# Substitutions in a nanobody against an acyl carrier protein

The target is an acyl carrier protein from Eubacteriales.

Target sequence: MMKTLRERVLQILQEVRHDVDFEKETKLIDDGILDSFDIIAVVSELNENFEIEITADELEPENFNTLDAVVELVESLQ

Starting nanobody, numbered sequentially along the chain: QVQLQESGGGLVQPGGSLRLSCAASGTPLSPYAAGWYRQAPGKERELVASILVFEGTKYAESVEGRFTISRDNVKNTLYLQMNSLKPEDTAMYYCRDDVSGSWGQGTQVTVSS

Modelled complex:
């Protein structure tokens, strides 16, 4: 059975920060839960795994504050 | 690859001010992480100030309150405003794109009576 897009994104986020409950957090950026180096790592892994290009235009807190927002961002760039 | 060119260094008396500029070309300066570093003779290169995505600006303790980092995205230029300069600020100052690892050539700042 294949993993959903959401499951694949969740796994990537957890590899960067396994101490964070990404299914419950809603202010990953706004509350400083993910730092700049976490975002660099997340973006790099997302670009590589999904063969997409997240650019400066997408670097807005609303795109990264929740798991579902990250999923929507990835989907929009495929 | 981003190419970086620093300018604005020079000789200044203690208590004086300088504004360093770092013009980026080729590709835009990284929106994730960029900063100013310095290296005095016989010392290791050290971080002076950074601009970080979502986190804003960070400063070395030795310069906090005296130096201000900023960027102009239209001009694709990173700045370092240095006020209340001290002899211990004497160093070669480098601009860096912290994602690509690219460095500028450096600009000398000398603070002396």
């Amino acid at each position: 059975m294949m993993k959903t897009l959401r499951e694949r994104v969740l796994q990537i986020l957890q590899e960067v920060r396994h101490d964070v409950d990404f299914e419950k957090e809603t202010k990953l950026i706004d509350d400083g839960i993910l730092d700049s180096f976490d975002i660099i790592a997340v973006v790099s892994e997302l670009n590589e795994n999904f063969e997409i290009e997240i650019t400066a235009d997408e670097l807005e807190p609303e795109n990264f504050n929740t798991l579902d927002a990250v999923v929507e961002l990835v989907e929009s760039l495929q | 690859q981003v190419q970086l060119q620093e300018s604005g260094g020079g000789l200044v008396q203690p208590g004086g001010s300088l504004r360093l500029s770092c013009a980026a070309s080729g590709t835009p300066l990284s929106p994730y992480a960029a900063g100013w570093y310095r290296q005095a003779p016989g010392k290791e290169r050290e971080l002076v100030a950074s601009i970080l995505v979502f986190e804003g600006t960070k400063y070395a303790e030795s310069v906090e309150g005296r130096f201000t980092i900023s960027r102009d995205n239209v001009k694709n230029t990173l700045y370092l405003q240095m006020n209340s300069l001290k002899p211990e600020d004497t160093a070669m100052y480098y601009c860096r794109d912290d994602v690509s690892g690219s460095w500028g050539q450096g600009t000398q700042v000398t603070v002396s009576s």

Nothing here is measured; every structure and every outcome is a computed prediction.

## Y32L

The modeled complex suggests that Y32L, in CDR1, tightens binding relative to the starting design. The binder's Tyr32 rests against a hydrophobic patch formed by the target's Ile39, Ile40, Val43 and Leu59. Leucine keeps all of these but Ile39, and the binder's Glu55 gains a hydrogen bond to target Ser36. A smaller aliphatic side chain may settle more easily on this patch. The variant becomes the baseline, the design on which the next substitution is made.

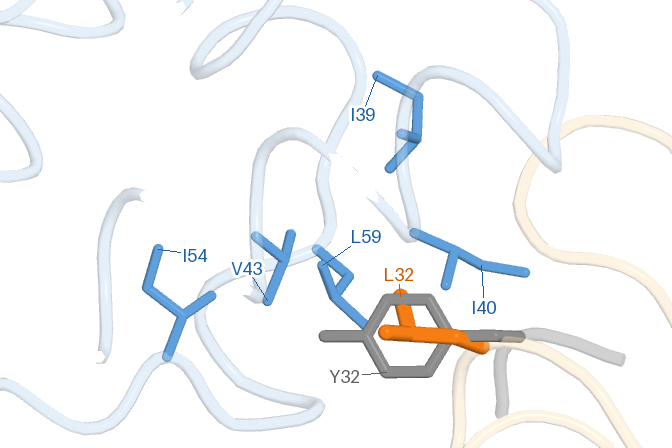
Y32L, with the old side chain in gray, the new one in orange, and target Ile39, Ile40, Val43, Ile54 and Leu59 in blue. In every panel, a dashed line is a polar contact in that particular model; only those that persist from model to model count as bonds in the text.

## A33G

Of the baseline and its CDR1 variant A33G, the better predicted binder is the baseline, by far. The binder's Ala33 only grazes target Ile40, and glycine makes no lasting contact. So small a contact hardly explains the loss; added loop flexibility may contribute.

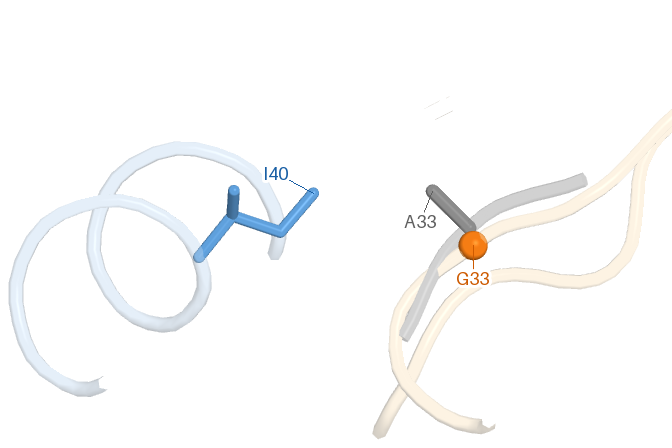
A33G beside target Ile40.

## L32R

L32R is predicted to be strongly affinity-reducing. The binder's Leu32 lies against target Ile40, Val43 and Leu59, whereas the arginine variant cannot be placed reliably on the target. Burying a charge in that nonpolar patch is probably costly, and the baseline keeps leucine.

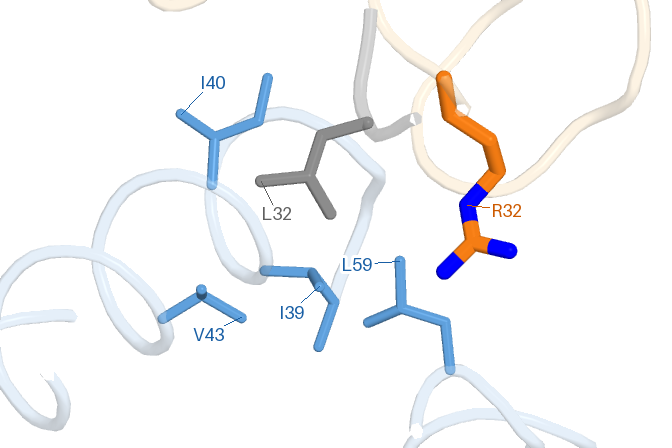
L32R laid onto the baseline's pose, with target Ile39, Ile40, Val43 and Leu59.

## L32V

Owing to L32V, the modeled complex weakens greatly. Valine is hydrophobic like leucine, yet no dependable binding arrangement emerges. It is shorter and branches closer to the backbone, so it may fail to reach target Ile40, Val43 and Leu59 as leucine does.

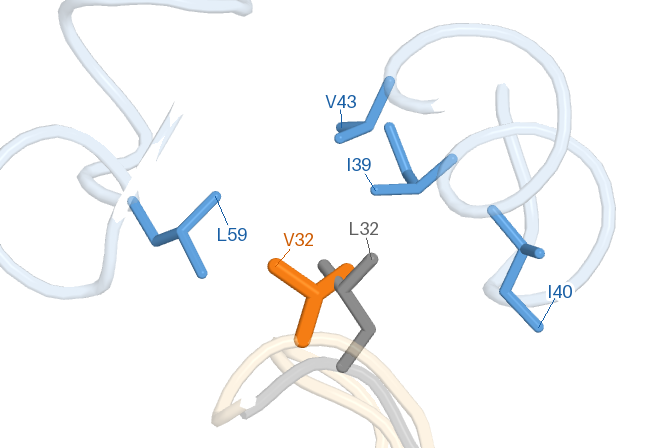
L32V with target Ile39, Ile40, Val43 and Leu59.

## P31V

The model suggests that P31V, in CDR1, loosens binding compared with the baseline. Proline and valine both touch target Ala56 and Leu59, so the contacts do not explain the difference.

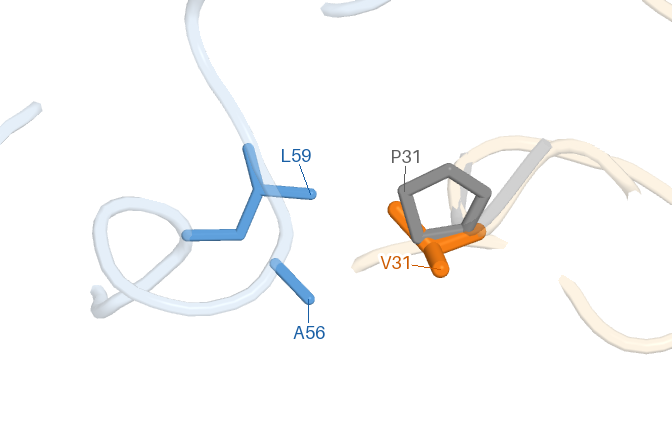
P31V with target Ala56 and Leu59.

## E55T

Between the baseline and the CDR2 variant E55T, the baseline is expected to bind better. The binder's Glu55 sits against target Ser36 and hydrogen-bonds to its backbone and side chain, despite the nearby negative charge of target Asp35. Threonine removes that like-charge pairing but keeps only the side-chain bond. The lost hold on Ser36 seems to outweigh any electrostatic relief.

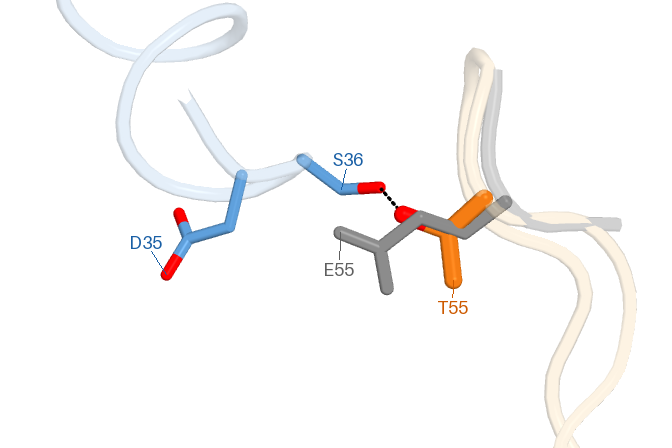
E55T with target Asp35 and Ser36.

## L52I

L52I, in CDR2, is computed to be about affinity-neutral. The binder's Leu52 leans on target Ser36, which isoleucine merely brushes. The binder's Val53 also loses its backbone hydrogen bond and packing with Ser36, while its Glu55 is no longer close to target Asp35. These changes may offset one another, and the baseline stays as it is.

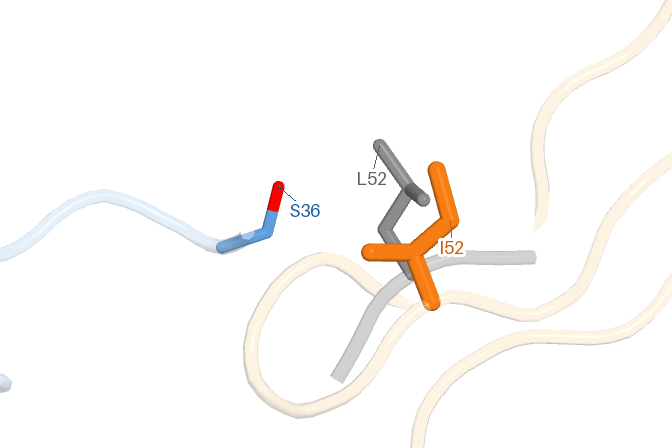
L52I beside target Ser36.

## L52F

With L52F, the predicted complex weakens. Phenylalanine keeps the contact with target Ser36 and adds one with Phe37. However, the binder's Val53 and Glu55 both lose backbone-mediated hydrogen bonds with Ser36. The ring may displace the loop, at a cost that neither the new contact nor the separation of Glu55 from target Asp35 repays.

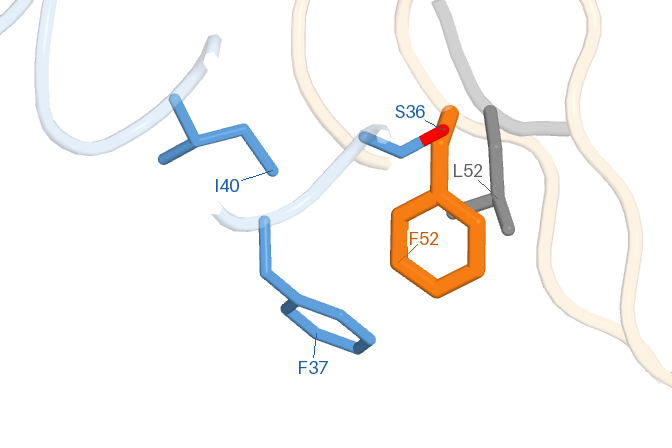
L52F with target Ser36, Phe37 and Ile40.

## L32K

Modeling suggests that L32K loosens binding sharply versus the baseline. Leucine's fit against target Ile40, Val43 and Leu59 gives way to a complex with no trustworthy geometry. As with arginine, the likely problem is a positive charge facing hydrocarbon side chains.

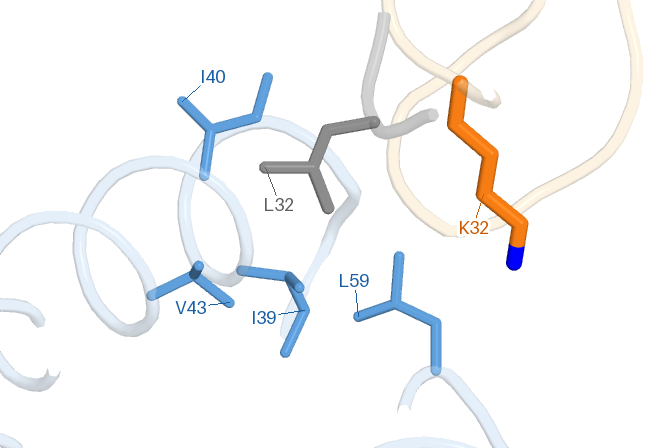
L32K laid onto the baseline's pose, with target Ile39, Ile40, Val43 and Leu59.

## P31T

Of the baseline and the P31T variant, the better predicted binder is the baseline. Threonine retains proline's contact with target Ala56 but loses Leu59. Like valine, it branches at the beta carbon, a shape that may suit this part of CDR1 poorly.

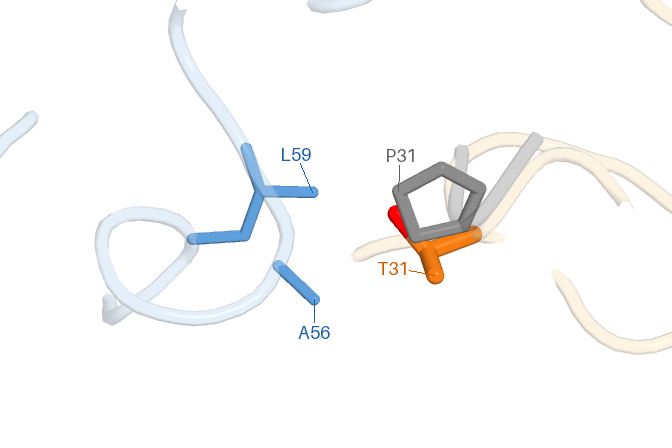
P31T with target Ala56 and Leu59.

## P31L

P31L is predicted to be affinity-enhancing. Leucine gives up proline's contacts with target Ala56 and Leu59 and makes no persistent ones of its own, but the nanobody shifts on the target. The binder's Leu29 now meets target Val43, its Ala33 meets Phe37, and its framework residue Asn73 meets Ala56. In exchange, the binder's Leu32, Val53 and Phe54 lose target Val43, Ile39 and Phe64, respectively.

The benefit therefore appears indirect, arising from the new seating of the interface. The baseline now carries Y32L and P31L.

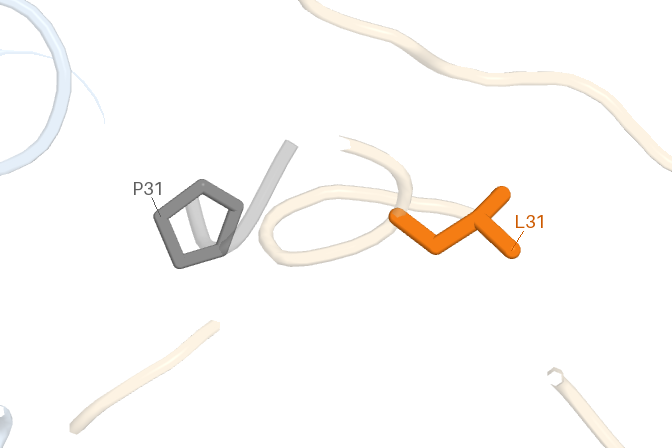
P31L, with the previous binder laid onto the new pose and no target residue near enough to be drawn.

## L32G

Owing to L32G, the computed complex becomes much weaker than the new baseline. After the shift, the binder's Leu32 still covers target Ile40 and Leu59. Glycine has no side chain to do so, which probably explains why the variant finds no well-defined pose.

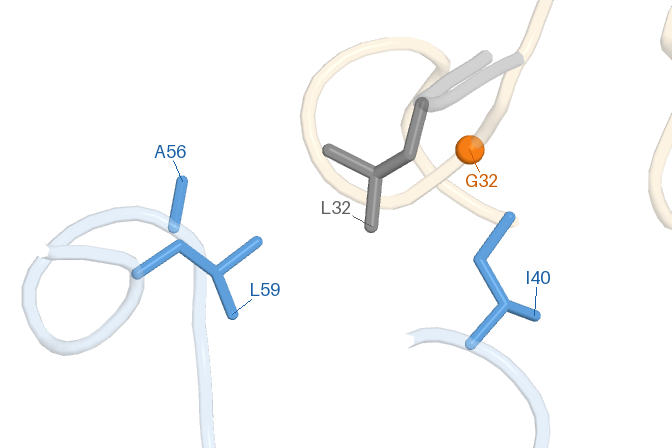
L32G with target Ile40, Ala56 and Leu59.

## D98Y

The modeled complex suggests that D98Y, in CDR3, loosens binding relative to the baseline. Aspartate and tyrosine both lie against target Phe37, so the ring brings no new partner. Elsewhere, the binder's Glu55 is no longer near target Asp35, which should if anything help. The contacts leave this result unexplained.

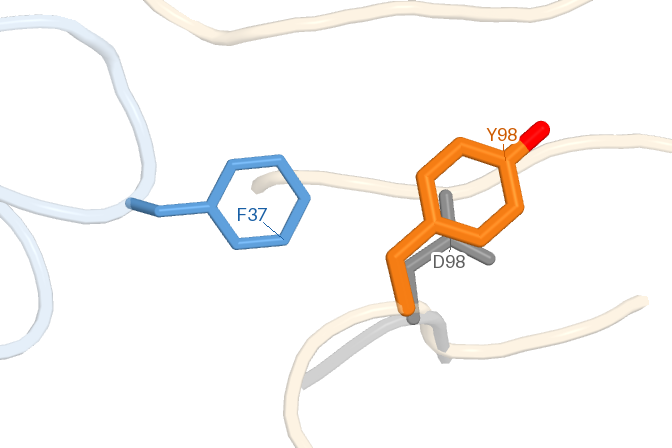
D98Y beside target Phe37.

## E55R

Between the baseline and the E55R variant, the baseline is expected to bind far better. A positive charge might seem a natural partner for target Asp35, but arginine instead hydrogen-bonds to the backbone of target Ile29 and Leu34. Glutamate's bonds to Ser36 and its contact with Asp35 disappear. Together with E55T, this suggests that engaging Ser36 matters more than removing the like charge.

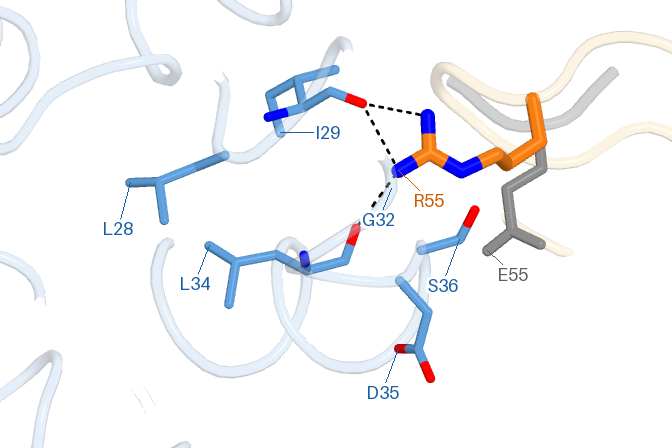
E55R with target Leu28, Ile29, Gly32, Leu34, Asp35 and Ser36.

## V53N

V53N, in CDR2, is computed to be strongly affinity-reducing. The binder's Val53 nestles among target Ser36, Ile40 and Leu59 and makes a backbone hydrogen bond to Ser36. With asparagine, the nanobody's placement becomes uncertain. A polar amide is probably a poor match for this largely hydrophobic spot.

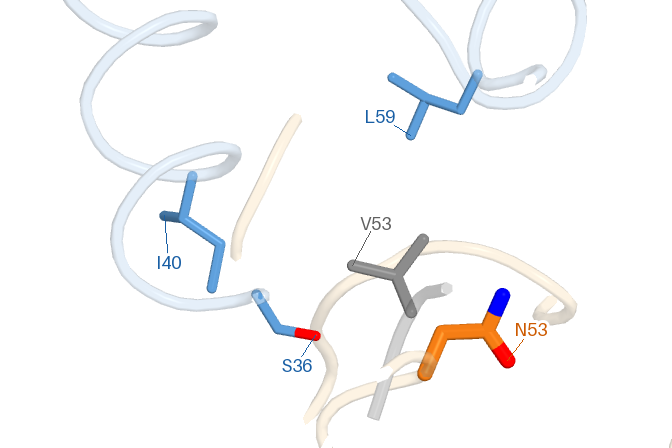
V53N with target Ser36, Ile40 and Leu59.

## A33G in the P31L background

With A33G made on the current baseline, the predicted complex weakens greatly. The binder's Ala33 now rests on target Phe37, whereas glycine only skims Ile40, and the pose moves again. The binder's Leu29, Asn73 and Asp98 lose target Val43, Ala56 and Phe37, respectively, while its Leu31, Leu32 and Leu52 pick up Ala56, Val43 and Ser36. Glycine fares badly in both backgrounds, so alanine may help hold CDR1 in shape.

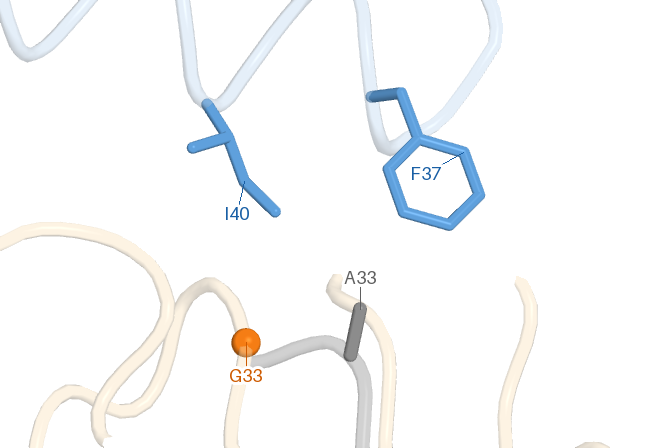
A33G with target Phe37 and Ile40.

## V99Y

The model suggests that V99Y, in CDR3, tightens binding versus the baseline. The binder's Val99 touches target Phe37 and Ile40; tyrosine keeps both and extends to Ala41. Its larger ring plausibly covers more of this helix's nonpolar face. The substitution is carried forward.

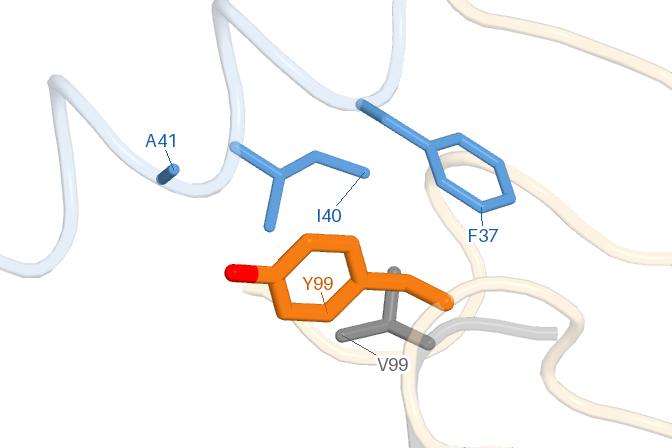
V99Y with target Phe37, Ile40 and Ala41.

## Y32L, P31L and V99Y together

The best design overall combines Y32L, P31L and V99Y. It is predicted to bind far better than the starting nanobody, and its interface is modeled with confidence.

Final sequence: QVQLQESGGGLVQPGGSLRLSCAASGTPLSLLAAGWYRQAPGKERELVASILVFEGTKYAESVEGRFTISRDNVKNTLYLQMNSLKPEDTAMYYCRDDYSGSWGQGTQVTVSS

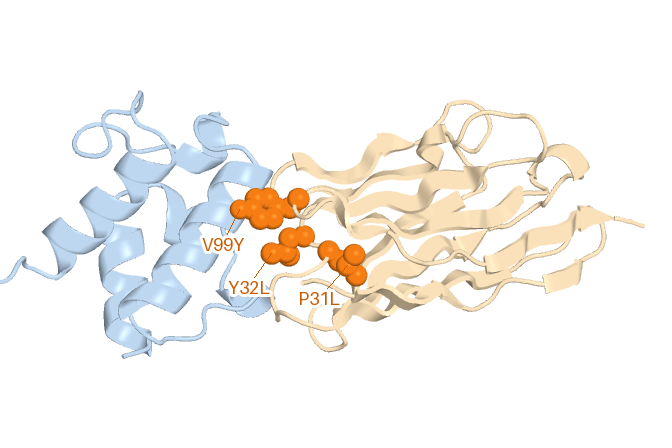
The whole final complex, with the target in pale blue, the binder in pale orange, and the side chains introduced by P31L, Y32L and V99Y as orange spheres.

## What this target wants from a binder

The predictions favor well-fitted nonpolar cover for the target's Phe37, Ile40, Val43 and Leu59. In the binder, that means leucine at position 32, alanine at 33, valine at 53 and tyrosine at 99. Leucine is also preferred at 31, apparently for a pose that brings the binder's Leu29 and Asn73 into contact. The binder's Phe54 spans target Ile29, Ile39, Leu59, Glu60 and Pro61, though no variant tests its importance.

They also favor hydrogen bonds from CDR2 to target Ser36, made by Val53 and Glu55, with glutamate preferred over threonine or arginine despite the target's neighboring Asp35.

The largest predicted losses come from charged or undersized residues at binder position 32, glycine at 33, asparagine at 53 and arginine at 55. Valine or threonine at 31 and the aromatic rings tried at 52 and 98 are also disfavored, though less severely.